A valine on the target, the transcriptional regulator MraZ from an unclassified Bacteroidota, lies where the first and third helices of an 81-residue minibinder come together on its surface. To one side of this valine are nonpolar residues and the edge of a strand, and to the other is a stretch rich in lysine and arginine.

Target sequence: MHFIGEYEVKVDDKGRVMVPVALRKQLPPDMQDRFVLHRGFENCVAMSPYAVFMKEAERIAKMNDKKKSVREYQRFFVDGAVEITLDSNGRMLIPKHLKEWAGLGREIVIATRLKKIEIWSKEKKQTPTAEDGDKFSDMAEDLFGDEDEDGDN

Starting binder sequence: SEEEEEKLKQGQALFNKGFELQDIFEEVIEKNGEDKELVYEKGQEVVESYEKAIKKFEGFPIMKFMAEIKLEKQKERIKEQ

In silico complex, binder last:
């Protein structure tokens, strides 16, 4: 599944967010209403179709968990994950703990990155600085600096 | 509801305890693996914590699903010892 688009969306007075129709139509019909919201690595909210999330959850849960790092990843992956179903108007309520994780305000961006849907604070998405660039460069070096191509640079 | 929220918190605590007990279990295998009675005892502590978490996760299908898989893998891991 390969998503295209960025969508600026406002949070309504009840804390709900409209999922853009153009984004939903990129999914198979049986995946358009039911999602899982969970933590993204870069302090965003990840949004996965329910069936896609459950397949990934099964894969991760079945990983060789003799290694502590695998057990830590399993905990991170599922911790705070919440199933949502869009209402009749295509809206969802983002749980408080995920709003706090991502620092979401009244304006958000629903962004696509290849096979992923991510929800960002509009302010964070639009205010990269030299300091921000250094931070992401440091994170990449920490994660992939040992020249292991299994991790991205 | 407040009742559901408390149940989820209790389940999450038991699930996290399961991970902590699993850390101990794997360390016991590495350092004292010849002591099969100790290995089994520590393995059963992990199983019990995940079983309790699963009961608390009724109504929380993602957490219940994850805990059930962890439980089954832990049971298999114990049998392998």
């Amino acid at each position: 599944m390969h998503f295209i688009g960025e969508y600026e969306v406002k949070v309504d007075d009840k804390g709900r967010v409209m999922v853009p129709v153009a984004l939903r139509k990129q999914l198979p019909p049986d995946m358009q209403d039911r999602f899982v919201l969970h933590r993204g690595f870069e302090n965003c909210v990840a949004m996965s179709p329910y069936a896609v999330f459950m397949k990934e959850a099964e894969r991760i849960a079945k990983m060789n968990d003799k290694k502590k790092s695998v057990r830590e990843y399993q905990r991170f992956f599922v911790d705070g994950a919440v199933e949502i179903t869009l209402d009749s108007n295509g809206r969802m309520l983002i749980p408080k703990h995920l709003k706090e994780w991502a620092g979401l305000g009244r304006e958000i961006v629903i962004a696509t990155r290849l096979k992923k849907i991510e929800i960002w604070s509009k302010e964070k998405k639009q205010t990269p600085t030299a300091e921000d660039g250094d931070k992401f460069s440091d994170m990449a070096e920490d994660l992939f600096g040992d020249e292991d191509e299994d991790g991205d640079n | 509801s407040e009742e559901e929220e408390e149940k989820l918190k209790q389940g999450q605590a038991l699930f996290n305890k399961g991970f902590e007990l699993q850390d101990i279990f794997e360390e016991v295998i590495e350092k004292n693996g010849e002591d099969k009675e100790l290995v089994y005892e520590k393995g059963q502590e992990v199983v019990e914590s995940y079983e309790k978490a699963i009961k608390k996760f009724e109504g929380f299908p993602i957490m219940k699903f994850m805990a059930e898989i962890k439980l089954e893998k832990q049971k298999e891991r114990i049998k392998e010892q």

At the start, binder F15, M63 and M66 surround that valine, V78. Helix 1 runs past target K68, R71, Q74 and R75, while helix 3 extends from target F53 and E83 to D65 and K66. All structures and binding effects described here are inferred by computation, and none has been measured. Each round mutates the best design so far, called the baseline, and is compared with it.

## Round 1

F19D+I69W+K70Y is expected to be a much weaker binder than the starting design, which remains the baseline. On helix 1, F19 lies against target R71, Q74 and R75, whereas D19 forms salt bridges with K68, R71 and R75. On helix 3, Y70 keeps a hydrogen bond to target Q74 but loses the salt bridge to D65, and W69 shifts from target E58 toward K62. The new charge pairs apparently cannot make up for what is lost, though no single mutation can be blamed.

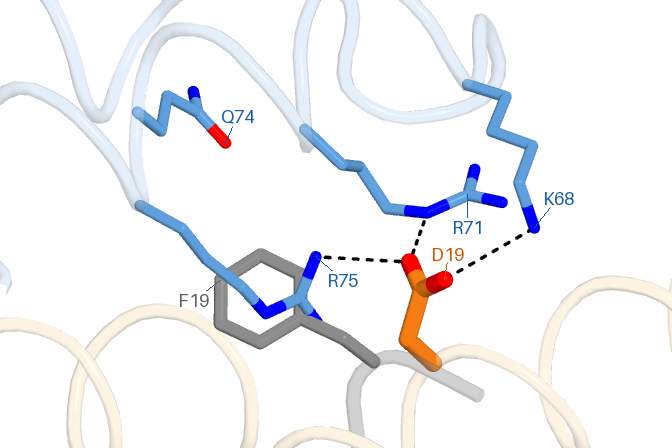
F19D beside target K68, R71, Q74 and R75, with the old side chain in gray, the new one in orange and target residues in blue. Only one of the repeated predictions is pictured each time, with dashes for its possible hydrogen bonds; only those that persist from model to model count as bonds in the text.

## Round 2

Q12A+N16D+E26D is also predicted to bind much more weakly and is discarded. Binder D16 and D26, both on helix 1, pair with target R75 and R71 respectively, while A12 makes no lasting contact. Meanwhile binder F15 comes away from target V78, and F19 from R75. Added salt bridges again coincide with lost aromatic packing, suggesting that charge matching alone is insufficient here.

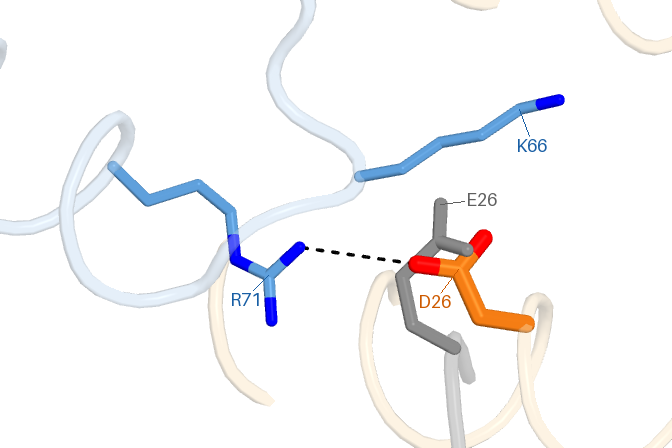
E26D with target K66 and R71.

## Round 3

A13E+I62S+K73M is expected to be a stronger binder and becomes the baseline. Near the start of helix 3, I62 contacts target V36, F53, M54 and E83. The smaller S62 gives up V36 and M54 but hydrogen-bonds to E83 through both backbone and side chain. Binder M73 rests on target K62 as the lysine did, without bringing a positive charge beside it, and E13 has no steady contact. Either the new bonds or the removed charge could account for the gain.

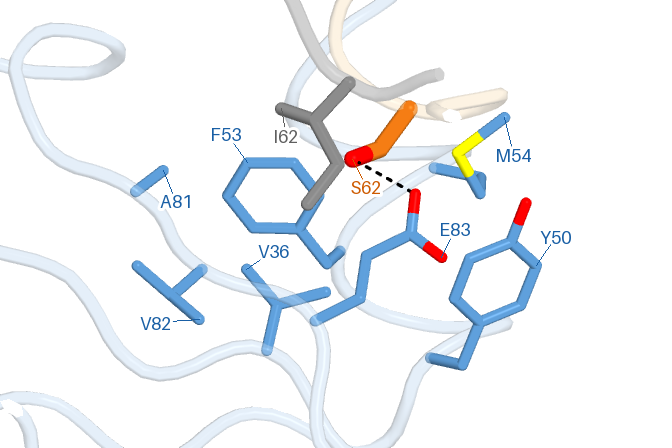
I62S among target V36, F53, M54, E83 and their neighbours.

## Round 4

With N16Y+R77Y+E80Y, predicted binding is far weaker, so the baseline stands. Before mutation, binder N16 lies against target R75, R77 lies against K66, and E80 only grazes K66. The variant cannot be placed reliably on the target, so its contacts are unknown. The tyrosines may be too bulky for these positions, but that is conjecture.

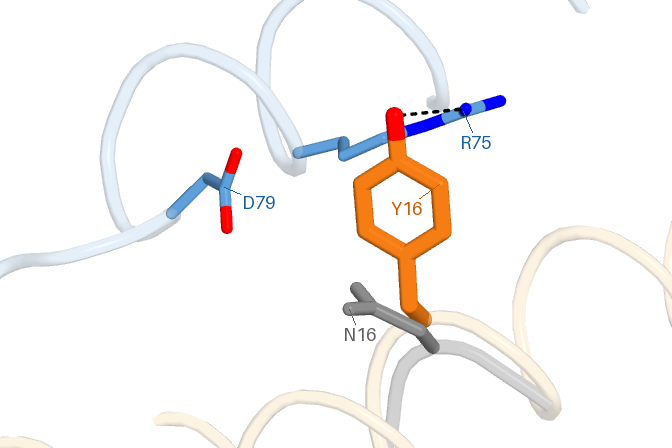
N16Y next to target R75 and D79.

## Round 5

Q12H yields what is expected to be a stronger binder, and it is carried forward. On helix 1, Q12 only brushes the target loop at G80 and A81. H12 settles against both and hydrogen-bonds to the A81 backbone, while binder M63 regains a contact with target V78 lost in round 3. Histidine probably suits this loop because it combines a flat packing surface with nitrogens able to bond to exposed backbone.

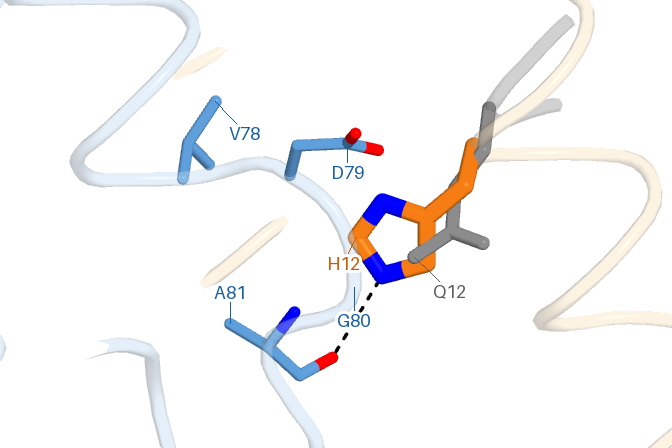
Q12H beside target V78, D79, G80 and A81.

## Round 6

N16F is expected to weaken binding and is not kept. Binder N16 hydrogen-bonds to target R75 and D79. Phenylalanine touches both but can bond to neither, and the salt bridge from binder E20 to R75 also disappears. This charged spot appears to need a polar partner more than extra nonpolar surface.

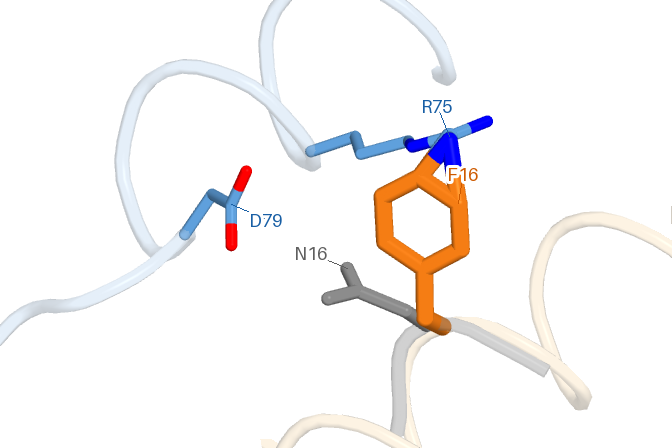
N16F with target R75 and D79.

## Round 7

A much weaker binder is expected from L8E+F19I+M73N, which is set aside. On helix 1, L8 packs against target V82, which E8 hardly reaches. I19 retains target R75 but loses R71 and Q74, and binder N16 also lets go of R75. On helix 3, N73 trades packing on target K62 for a hydrogen bond to the A61 backbone. The general loosening of helix 1 is a plausible cause.

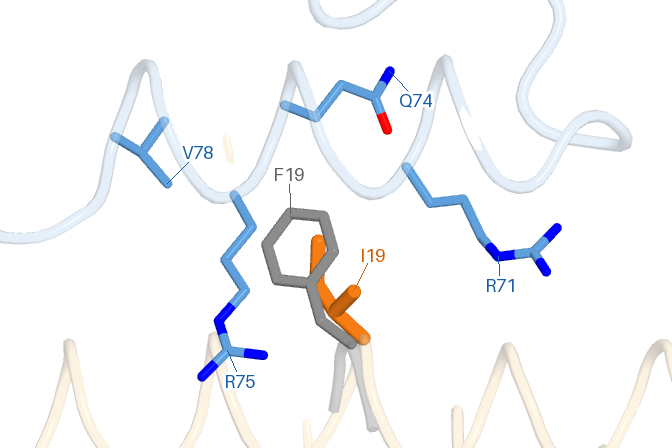
F19I against target R71, Q74, R75 and V78.

## Round 8

E26K is predicted to be a far weaker binder, leaving the baseline unchanged. Binder E26 lies against target R71, and no dependable bound arrangement emerges once it becomes lysine. The likely reason is repulsion, since the mutation puts a positive charge beside R71 and the nearby target lysines.

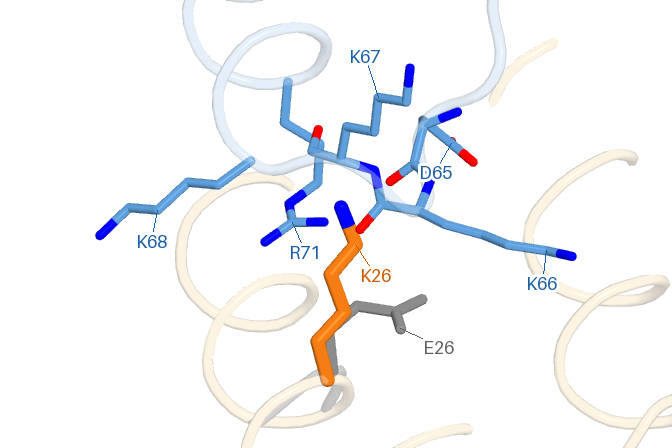
E26K, laid onto the baseline's pose, near target D65, K66, K67, K68 and R71.

## Round 9

F15M+N16G+F19H is expected to bind much more weakly and is dropped. M15 loses the contact F15 makes with target V78, G16 loses the bonds to R75 and D79, and H19 holds only R75. Binder D23 gains a salt bridge to R75 as E20 loses one. The middle of helix 1 thus sheds much of its interface, and glycine may also destabilize the helix.

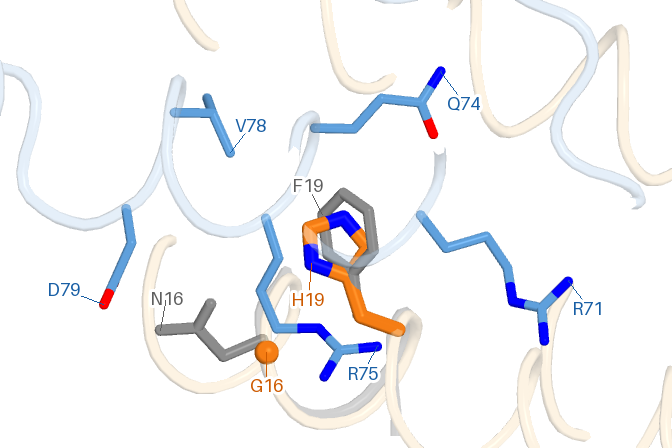
F19H and N16G facing target R71, Q74, R75, V78 and D79.

## Round 10

G59P+F65M+R77H is expected to be a stronger binder and is adopted as the baseline. On helix 3, flexible M65 keeps the contacts of F65 with target M54 and E58 and adds A57. Replacing R77 removes a positive charge next to target K66; H77 still packs there and hydrogen-bonds to D65, while binder E80 gains a salt bridge to K66. P59, in a binder loop, only skims target E83. Relieved repulsion and a closer fit are both plausible contributors, but their shares cannot be separated.

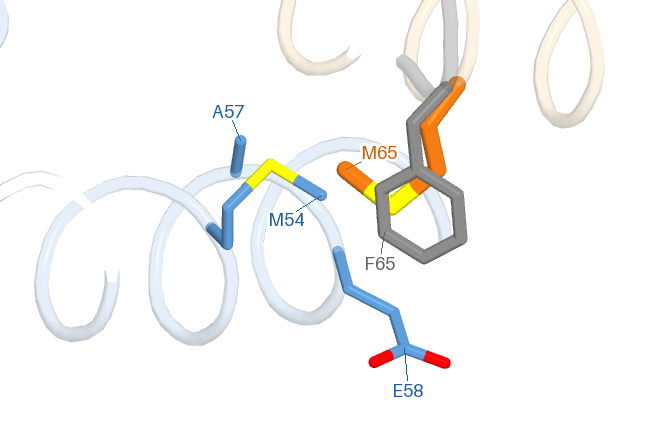
F65M against target M54, A57 and E58.

## Round 11

Predicted binding falls steeply with D23N+S62E+M73Q, and the baseline is retained. In the baseline, binder D23 pairs with target R71, S62 bonds to E83, and M73 rests on K62. The variant has no trustworthy placement from which to read new contacts. Chemically, E62 would bring an acid up to target E83 and N23 would remove a partner charge for R71, either of which could hurt.

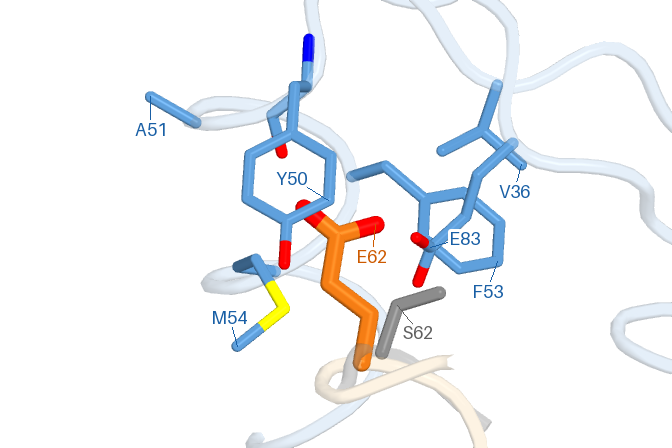
S62E, laid onto the baseline's pose, with target V36, Y50, A51, F53, M54 and E83.

## Round 12

H12F is expected to be a much weaker binder and is rejected. F12 still covers target G80 and A81 but cannot hydrogen-bond to the A81 backbone. Packing of binder L8 on target V82, and of binder K70 on Q74, is lost too. Together with round 5, this suggests that a ring alone is not enough and that histidine's bond helps seat the binder.

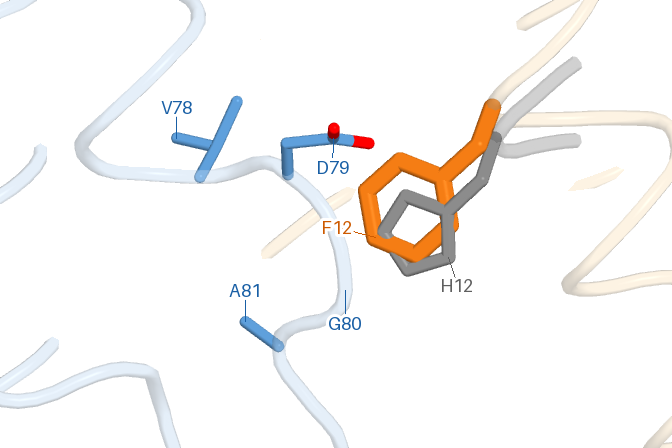
H12F alongside target V78, D79, G80 and A81.

## Round 13

Q22L+I69L+H77S gives a design predicted to bind more weakly, so it goes no further. Binder Q22 and H77 each hydrogen-bond to target D65, and neither replacement does. S77 bonds to target K66 instead, but binder E80 loses its salt bridge there. L69 keeps target E58 and A61 while losing K62. A thinner polar network around D65 and K66 may explain the decline.

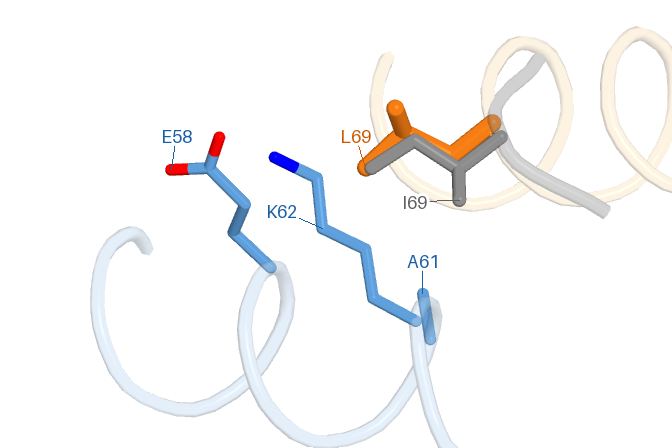
I69L with target E58, A61 and K62.

## Round 14

N16Q+F19W+H77Q is expected to be a far weaker binder and is not carried forward. The original residues engage target R75 and D79 (N16), R71, Q74 and R75 (F19), and D65 and K66 (H77). The modelled complex is too uncertain to show what replaces these contacts. Although the helix 1 mutations preserve chemical class, both enlarge the side chain and might crowd R75.

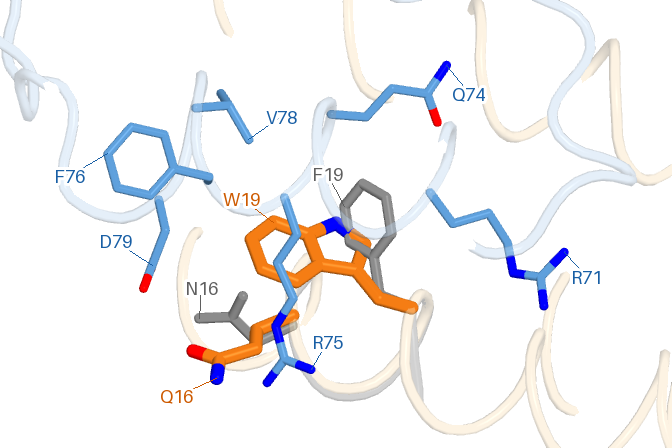
F19W and N16Q, laid onto the baseline's pose, near target R71, Q74, R75, F76, V78 and D79.

## Round 15

P61Q is expected to bind about as well as the baseline, which stays in place. At the start of helix 3, P61 has only glancing contact with target R34, Y50, M54 and E83. Q61 makes a backbone hydrogen bond to E83, and the contacts do not explain why this brings no benefit.

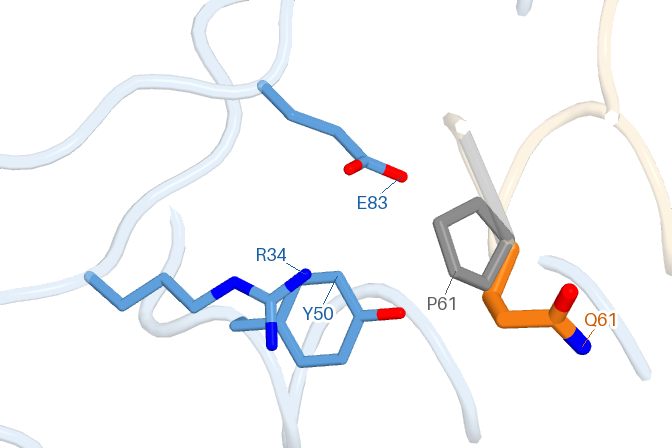
P61Q near target R34, Y50 and E83.

## Round 16

For F15L+S62Y+K70I, the expectation is much weaker binding, and the mutations are discarded. L15 scarcely reaches target V78, and I70 loses the lysine's salt bridge to D65 and hydrogen bond to Q74. Y62 spreads onto target M54, A57 and A81 but keeps only the backbone bond to E83. Broader packing at position 62 seemingly fails to offset these losses.

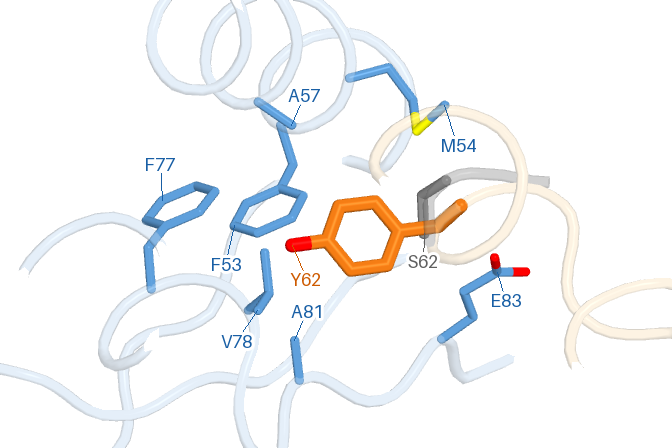
S62Y among target F53, M54, A57, F77, V78, A81 and E83.

## Round 17

E26D+K70F+M73K is expected to be a much weaker binder, so the baseline holds. F70 packs against target A61 and Q74 without the lysine's polar bonds. K73 picks up a salt bridge to target D65 and bonds to the backbone of target A61 and M63, while D26 pairs with R71. Binder F19, M63 and I69 each lose some packing. A lysine one helical turn away does not appear to substitute for K70, although the mutations are not tested separately.

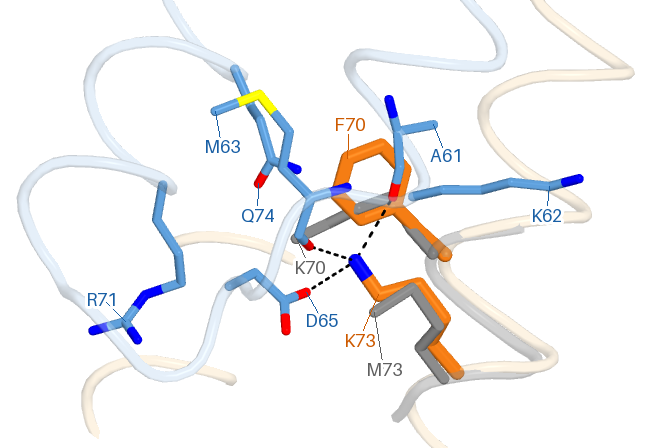
M73K and K70F with target A61, K62, M63, D65, R71 and Q74.

## The final design

The best design is the baseline set in round 10. It carries Q12H+A13E+G59P+I62S+F65M+K73M+R77H and is expected to be a much stronger binder than the starting design, with a confidently modelled interface.

Final binder sequence: SEEEEEKLKQGHELFNKGFELQDIFEEVIEKNGEDKELVYEKGQEVVESYEKAIKKFEPFPSMKMMAEIKLEMQKEHIKEQ

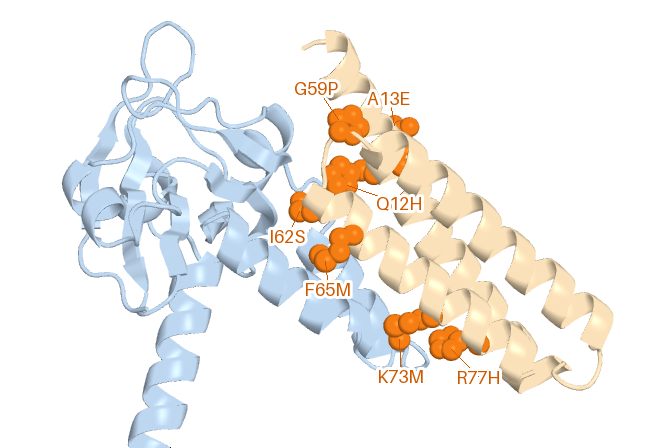
The whole final complex, with the target in pale blue, the binder in pale orange and side chains that differ from the start as orange spheres.

On binder helix 1, the predictions favor histidine at position 12 against target G80 and A81, a small polar side chain such as N16 between R75 and D79, and an acid rather than lysine at position 26 beside R71. These preferences rest on single mutations and are the best supported. Combined mutations also point to keeping phenylalanine at position 15, on target V78, and at 19, across R71, Q74 and R75.

On helix 3, where the evidence for preferences comes from combined mutations, the predictions favor a small hydrogen-bonding residue at position 62 for target E83, and aliphatic side chains at 65, 69 and 73 along the target surface from M54 to K62. Binder M66 covers target F77 and V78 but is never varied. Lysine is favored at 70 to link target D65 and Q74, as are H77 and E80 to meet D65 and K66.

The predictions argue against adding positive charge beside target K66 and R71, replacing hydrogen-bonding residues with purely nonpolar ones, and giving up the aromatic packing of helix 1 for extra salt bridges.